The target was peptidyl-tRNA hydrolase, with this sequence: MKQAIVARADLGMGRGKLAAQVAHASLSAYEDTDSQTRKRWKGEGQKKVVLKANGESELFQLADKAERAGIPHAIIRDAGHTQLDPGTVTALAVGPADDESVDRVTGDLSLY

We started from this antibody Fv, numbered sequentially along each chain: VH: QITLKESGPTLVKPTQTLTLTCTVSGFSLTTVEVHWIRQPPGKALEWLGVIEKDGDKAYNAAFMSRLTITKDNSKNQVVLTMNNMDPVDTATYYCARSSSWLPAAPYWGQGTLVTVSS VL: DIQMTQSPSSLSASVGDRVTITCKASQDVARFLAWYQQKPGKAPKLLIYDGKYLRTGVPDRFSGSGYGTDFTFTISSLQPEDIATYFCQQIYEYPWTFGQGTKLEIK

In silico complex, binder last:
Amino acid sequence: MKQAIVARADLGMGRGKLAAQVAHASLSAYEDTDSQTRKRWKGEGQKKVVLKANGESELFQLADKAERAGIPHAIIRDAGHTQLDPGTVTALAVGPADDESVDRVTGDLSLY
Amino acid sequence: QITLKESGPTLVKPTQTLTLTCTVSGFSLTTVEVHWIRQPPGKALEWLGVIEKDGDKAYNAAFMSRLTITKDNSKNQVVLTMNNMDPVDTATYYCARSSSWLPAAPYWGQGTLVTVSS
Amino acid sequence: DIQMTQSPSSLSASVGDRVTITCKASQDVARFLAWYQQKPGKAPKLLIYDGKYLRTGVPDRFSGSGYGTDFTFTISSLQPEDIATYFCQQIYEYPWTFGQGTKLEIK
Repeated sequence: MKQAIVARADLGMGRGKLAAQVAHASLSAYEDTDSQTRKRWKGEGQKKVVLKANGESELFQLADKAERAGIPHAIIRDAGHTQLDPGTVTALAVGPADDESVDRVTGDLSLY
Repeated sequence: QITLKESGPTLVKPTQTLTLTCTVSGFSLTTVEVHWIRQPPGKALEWLGVIEKDGDKAYNAAFMSRLTITKDNSKNQVVLTMNNMDPVDTATYYCARSSSWLPAAPYWGQGTLVTVSS
Repeated sequence: DIQMTQSPSSLSASVGDRVTITCKASQDVARFLAWYQQKPGKAPKLLIYDGKYLRTGVPDRFSGSGYGTDFTFTISSLQPEDIATYFCQQIYEYPWTFGQGTKLEIK
């Protein structure tokens, strides 16, 4: 099992901001995951991969794909307490789910 | 396939209570919020309220004194209750779904026309 | 509550014409605006979200622009199947509020 977290490489987020957005996305998607899948993912070591995207449109397309596939996911929008405009999309988490299901959504993306 | 469908009475007398049920399929009510929205004949859409994934609610202040939204996650049902119906409440009633990634309403039920008359 | 004012309220155009509809919010809604198409007897269909992004499956002749209070919806080349009522919606805050709609007809 794994969770793929797709972060905006084009935003130029600092390391701390990027880490916080990745953590937000991971937690939010986990909270929308059924309890048995949560226990399995935790028991296997909570495998995560961080991937990059170059725009909001790409994150929206991936989120739509995950939604139609019934895969846990969460998108993170900035609240406007930073240099980013309110509602700016910064990250998407896909999973936790089986590796094949996650790969069908994100398998073409590069590592961050 | 993500679907929503409204069901309930199509004719209600003034002062009666309306109860409509939105039955959903293809997703869990624990992961998304569901909105109730109505459209009087020939008029703009009116937002009635929302029940969030955790069960928290928000109502339009214009209706909140007579409006209740509840859900049963295990039955895939969201229920609208509206007291003291009046002929001006005649409208098509919709349930619609949003999510955190798409903050508009990408999925709607077909709607049900509720007529309030003697 | 945020008032959404559309212009025009009705519009008649020929196939192939460029069609423009405007929506004005009574206060700043940032990017939190959506556009819908509604055909008679049908539920609204979401076309555009966050002011400018097309929903998957929506033809690219549809477009949106704007930020804050002034928003524009455009059909670049009107087709016969585009006959409908179009309306905007703000999602910046509850209550959600909708424009009164623009009824689009073919000449």

Every gain, loss or tie I describe, like every structure, was estimated by computation rather than measured.

## Trial 1: Heavy 103 and light 31

Let's begin with two changes, heavy Pro103 to Glu and light Arg31 to Ile. The modelled interface deteriorated sharply.

In the starting design, our template, the proline rested against target Arg77. The light arginine also sat near that like charge, but it formed a salt bridge with target Glu56 and a hydrogen bond to the backbone of target Gly87. The variant could not be placed reliably, and we cannot divide the blame between its changes.

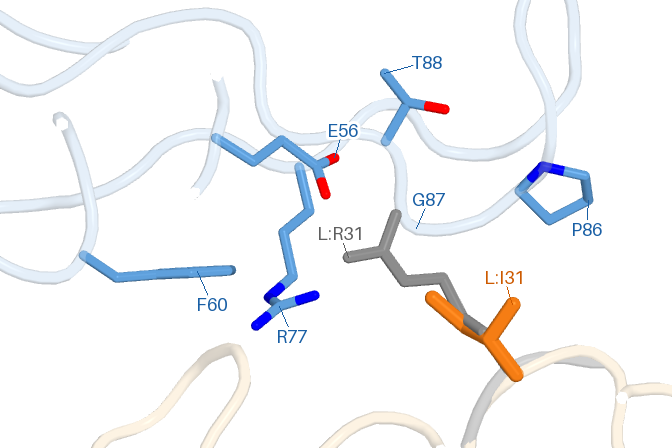
Light Arg31 to Ile is overlaid on the template's pose, with the old side chain gray, the new one orange, and target residues including Glu56, Arg77 and Gly87 blue. These views use one predicted model apiece and draw its polar contacts as dashes; the text follows the consensus of the predictions, so the two can differ.

## Trial 2: Heavy 100

Next came heavy Ser100 to Asn, in CDR-H3, and the modelled interface improved greatly.

Serine had only grazed target Ile75. Asparagine packed against His73 on the same target strand, and neighbouring heavy Trp101 gained packing against target Glu67. The longer side chain probably reached the strand better and helped seat the loop. This became the template.

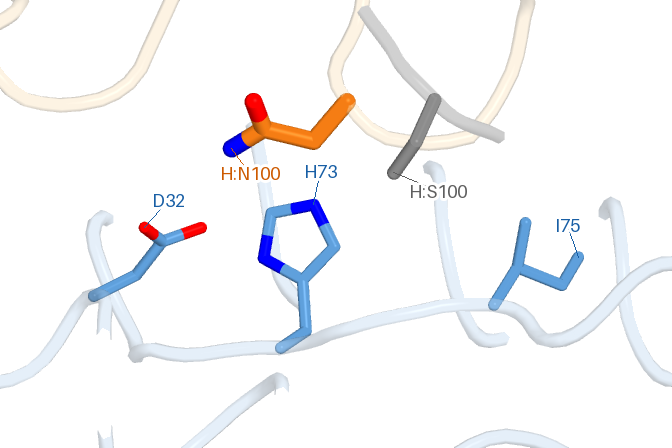
Heavy Ser100 to Asn is shown with target Asp32, His73 and Ile75.

## Trial 3: Heavy 103

With heavy Pro103 to Leu, the modelled interface deteriorated.

Leucine lay against target Arg77, just as proline had. The losses were elsewhere: heavy Lys53 gave up its salt bridge to target Asp32, and heavy Trp101 its new packing on target Glu67. Replacing the rigid proline may have shifted how the antibody sat. The template kept its proline.

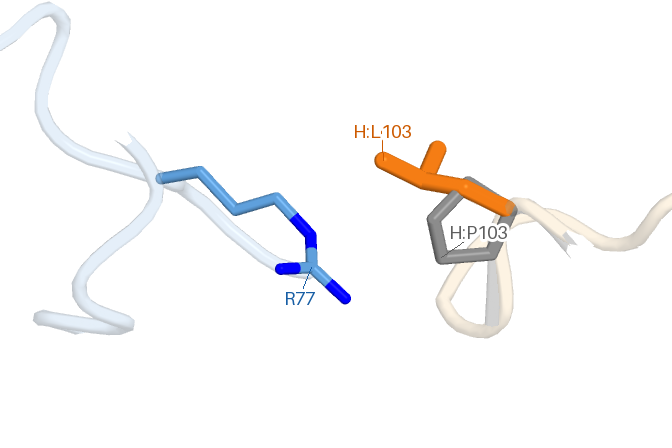
Heavy Pro103 to Leu appears beside target Arg77.

## Trial 4: Heavy 101 and light 31

What about heavy Trp101 to Tyr together with light Arg31 to Lys? The modelled interface deteriorated severely, leaving no dependable pose.

The tryptophan had spanned Phe60, Ala63, Asp64 and Glu67 on a target helix and Ile75 on a target strand. Tyrosine offers a smaller ring, while lysine keeps arginine's charge but has less reach and fewer hydrogen-bond donors. Either difference could have mattered, and neither change was kept.

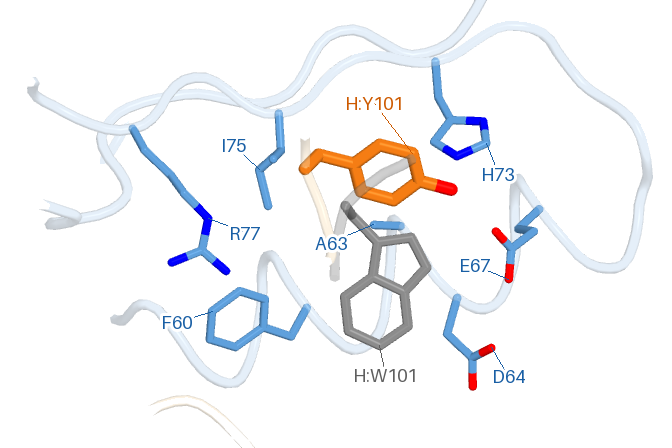
Heavy Trp101 to Tyr is laid onto the template's pose among target Phe60, Ala63, Asp64, Glu67 and Ile75.

## Trial 5: Heavy 106

Farther along CDR-H3, changing heavy Pro106 to Gly improved the modelled interface.

Neither residue made a lasting contact with the target, and light Phe32 actually lost its packing on target Pro86, so the contacts don't explain the gain. Perhaps glycine's flexibility let the loop settle more comfortably. It joined heavy Asn100 in the template.

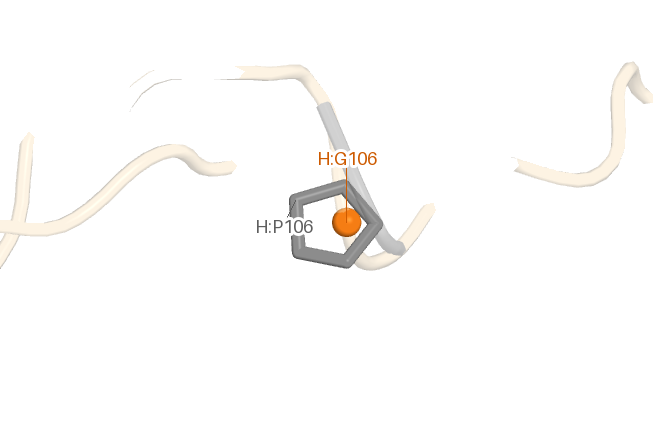
Heavy Pro106 to Gly is shown with no target residue near enough to draw.

## Trial 6: Heavy 31 and 100

This trial paired heavy Thr31 to Asn with heavy Asn100 to Leu. The modelled interface deteriorated greatly, and both were dropped.

The threonine, in CDR-H1, had leaned on target Asp32. In this template, heavy Asn100 packed against target Ala74 and hydrogen-bonded to the backbone of target Ile75. Leucine's side chain cannot make that bond, which is a plausible cause, though with two changes and an uncertain pose we cannot single it out.

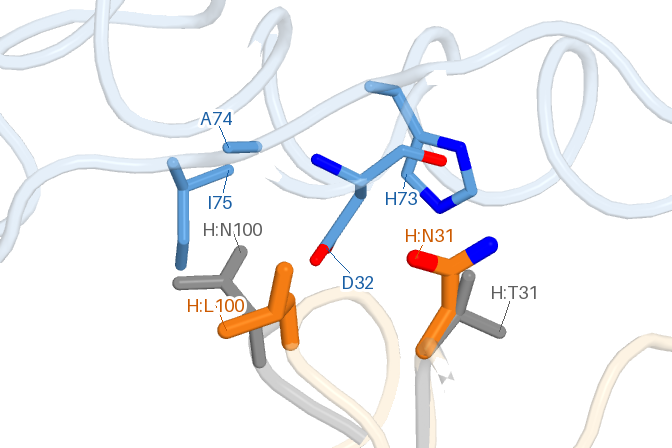
Heavy Asn100 to Leu and Thr31 to Asn are overlaid on the template's pose near target Asp32, His73, Ala74 and Ile75.

## Trial 7: Light 55

Changing light Arg55 to Lys, in CDR-L2, left the modelled interface essentially unchanged.

The arginine had been close to another positive charge, target Arg68, whereas lysine made no consistent contact. You might expect some relief from repulsion, but that pairing apparently mattered little. The template stayed as it was.

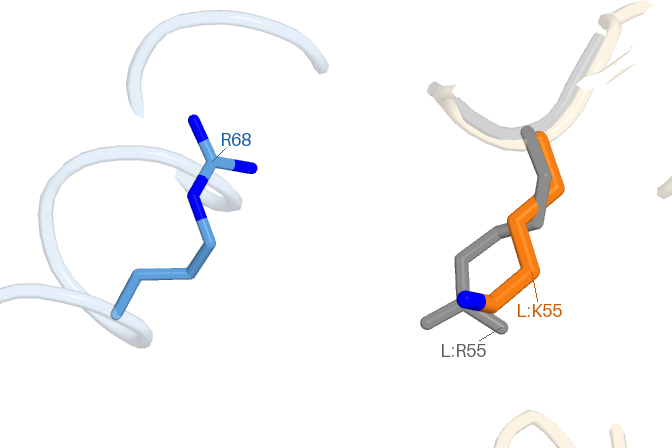
Light Arg55 to Lys is drawn with target Arg68.

## Trial 8: Heavy 101

Then came heavy Trp101 to Ile on its own. The modelled interface deteriorated steeply, and no trustworthy pose emerged.

Besides its broad packing, the tryptophan had a hydrogen bond to target Glu67 and a backbone hydrogen bond to target Arg77. Isoleucine has neither the wide, flat ring nor a side-chain donor, so hydrophobicity alone seemed insufficient here. Tryptophan stayed.

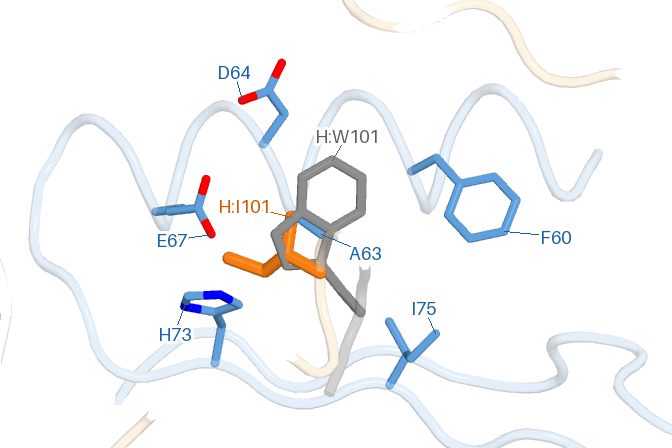
Heavy Trp101 to Ile is placed on the template's pose beside target Phe60, Asp64, Glu67 and Ile75.

## Trial 9: Light 53

Back in CDR-L2, the change was light Tyr53 to Arg, and the modelled interface deteriorated badly.

Tyrosine had hydrogen-bonded to Glu56 and lain against Ser57 and Phe60 on the target helix. Arginine could in principle pair with that glutamate, but the variant found no convincing placement and was set aside. It may have missed the aromatic packing, or brought too much positive charge near light Arg31.

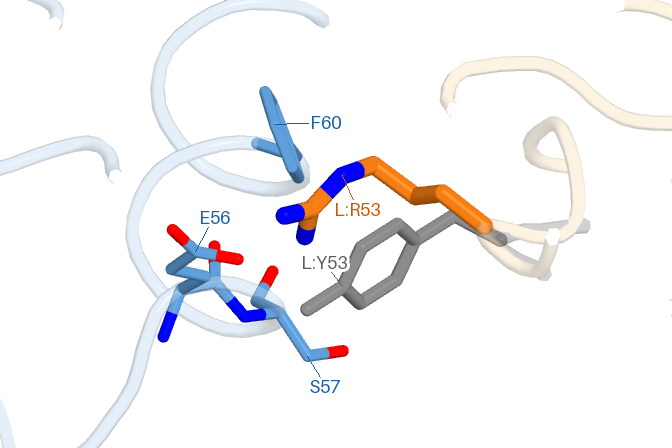
Light Tyr53 to Arg is superimposed on the template's pose with target Glu56, Ser57 and Phe60.

## Trial 10: Heavy 100

Now consider heavy Asn100 to Asp. The modelled interface deteriorated drastically, with the pose unresolved.

These side chains have almost the same shape, but aspartate replaces a neutral amide with a negative group that cannot donate a hydrogen bond. I would infer that the bond to the backbone of target Ile75 needed that donor, which would also fit the leucine result. The charge itself may have added a penalty. Asparagine remained.

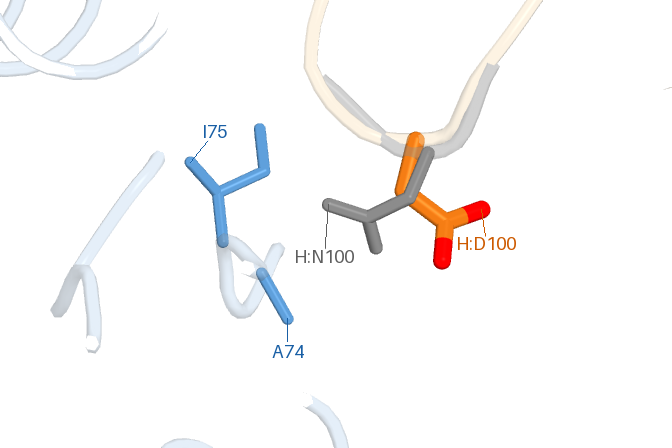
Heavy Asn100 to Asp is laid onto the template's pose next to target Ala74 and Ile75.

## Trial 11: Light 31 and 32

Two CDR-L1 neighbours changed together, light Arg31 to Leu and light Phe32 to Thr. The modelled interface deteriorated sharply, so the template stood.

The phenylalanine had only brushed target Arg77, Pro86 and Gly87, while the arginine had linked target Glu56 and Gly87. That made the arginine the likelier suspect, although this trial gave no reliable pose and did not separate the two.

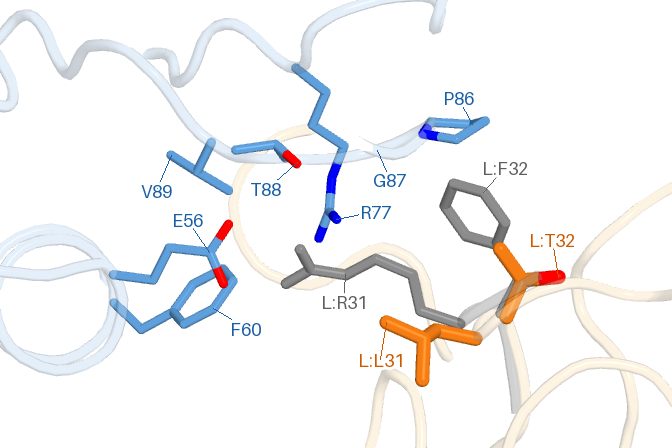
Light Arg31 to Leu and Phe32 to Thr are overlaid on the template's pose near target Glu56, Arg77, Pro86 and Gly87.

## Trial 12: Light 31

With light Arg31 to Asn as the only change, the modelled interface again deteriorated greatly.

Asparagine can form hydrogen bonds, but it is short and uncharged, so it could not replace the salt bridge to target Glu56. The antibody's placement became uncertain, suggesting that polarity was not enough. The change was discarded.

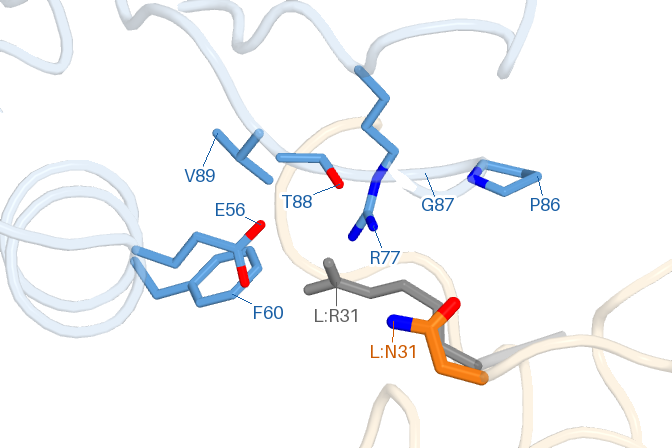
Light Arg31 to Asn is set on the template's pose beside target Glu56, Arg77 and Gly87.

## Trial 13: Light 31

And light Arg31 to Leu by itself? The modelled interface deteriorated severely, and arginine stayed.

Even with light Phe32 intact, there was no credible pose, so leucine alone was enough to cause a loss like that in trial 11. Presumably a nonpolar side chain could not make up for the bonds to target Glu56 and Gly87.

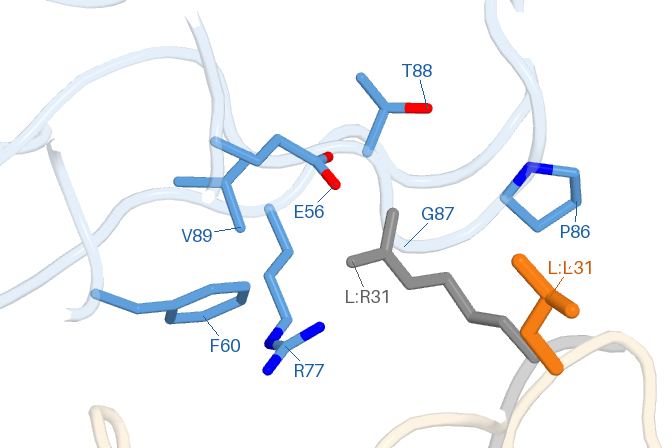
Light Arg31 to Leu is superimposed on the template's pose with target Glu56, Phe60, Arg77 and Gly87.

## Trial 14: Heavy 53 and light 31

Heavy Lys53 to Arg was combined with light Arg31 to Phe, and the modelled interface deteriorated by a wide margin.

The lysine, in CDR-H2, had formed a salt bridge with target Asp32, which arginine might preserve. Phenylalanine, however, had no charge to offer target Glu56. The light change therefore seemed the likelier reason that no clear pose appeared, but the heavy change was never tested alone. Neither was retained.

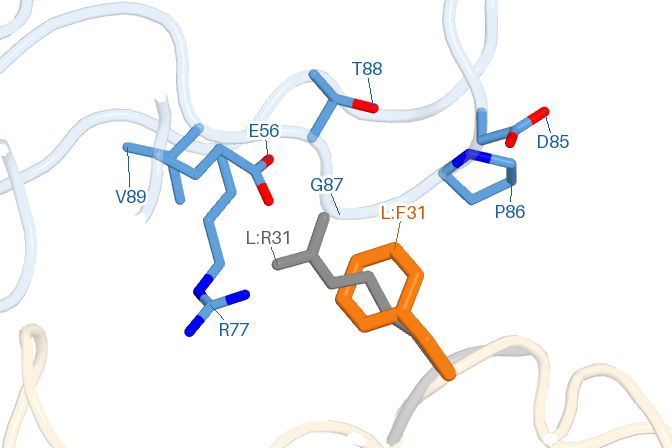
Light Arg31 to Phe is laid onto the template's pose near target Glu56, Arg77, Asp85 and Gly87.

## Trial 15: Heavy 103 and light 92

Heavy Pro103 to Leu returned, accompanied by light Tyr92 to Asn. The modelled interface improved, and both entered the template.

Leucine packed against target Arg77, which proline by then only skimmed, and heavy Tyr107 gained packing on target Glu67. Light position 92, in CDR-L3, had no persistent target contact before or after. Remember that this same leucine was unfavorable in trial 3. The difference could have come from heavy Gly106, light Asn92 or both, so neither new change can take sole credit.

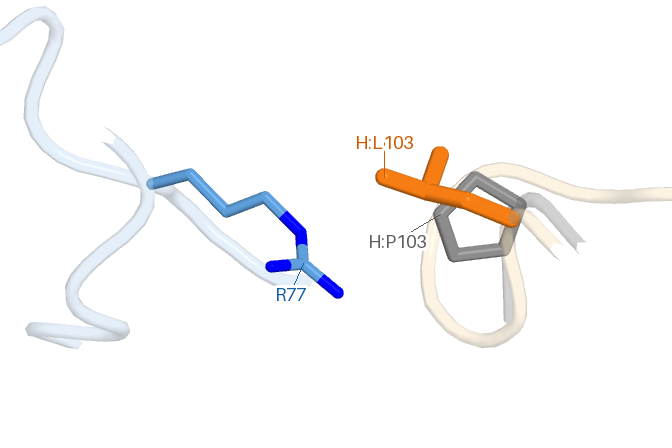
Heavy Pro103 to Leu is shown against target Arg77.

## What the predictions favored

The best design carried heavy Asn100, Leu103 and Gly106 with light Asn92. Its modelled interface was confidently predicted and greatly improved over the start.

Here is its sequence: VH: QITLKESGPTLVKPTQTLTLTCTVSGFSLTTVEVHWIRQPPGKALEWLGVIEKDGDKAYNAAFMSRLTITKDNSKNQVVLTMNNMDPVDTATYYCARSSNWLLAAGYWGQGTLVTVSS VL: DIQMTQSPSSLSASVGDRVTITCKASQDVARFLAWYQQKPGKAPKLLIYDGKYLRTGVPDRFSGSGYGTDFTFTISSLQPEDIATYFCQQINEYPWTFGQGTKLEIK

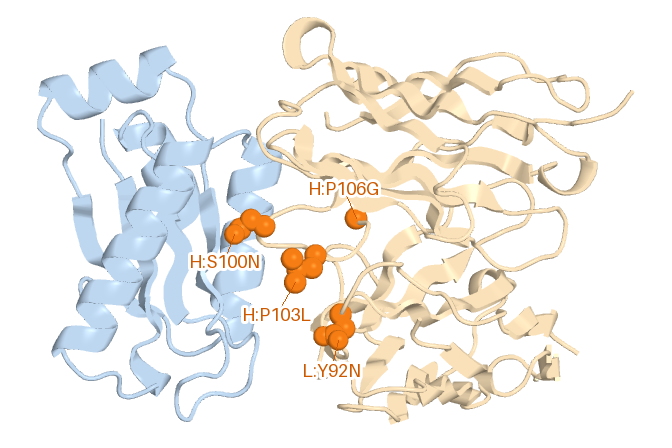
The whole final complex shows the target in pale blue, the binder in pale orange, and side chains differing from the start as orange spheres.

So what did this target want? The predictions favored a broad aromatic tryptophan at heavy 101, spanning the target's helix and strand, and a neutral amide at heavy 100 to meet the strand's backbone. On the light chain, they favored a long, positive arginine at 31, linking target Glu56 and Gly87, and tyrosine at 53 against the helix.

Around that core, the model retained salt bridges from heavy Lys53, heavy Arg97 and light Asp50 to target Asp32, Glu67 and Arg77, respectively, though none was tested in isolation. Glycine was favored at heavy 106, and leucine at heavy 103 only alongside that glycine and light Asn92.

The predictions argued against shrinking heavy Trp101, putting an acid at heavy 100, trading light Tyr53 for arginine, or removing the charge at light 31.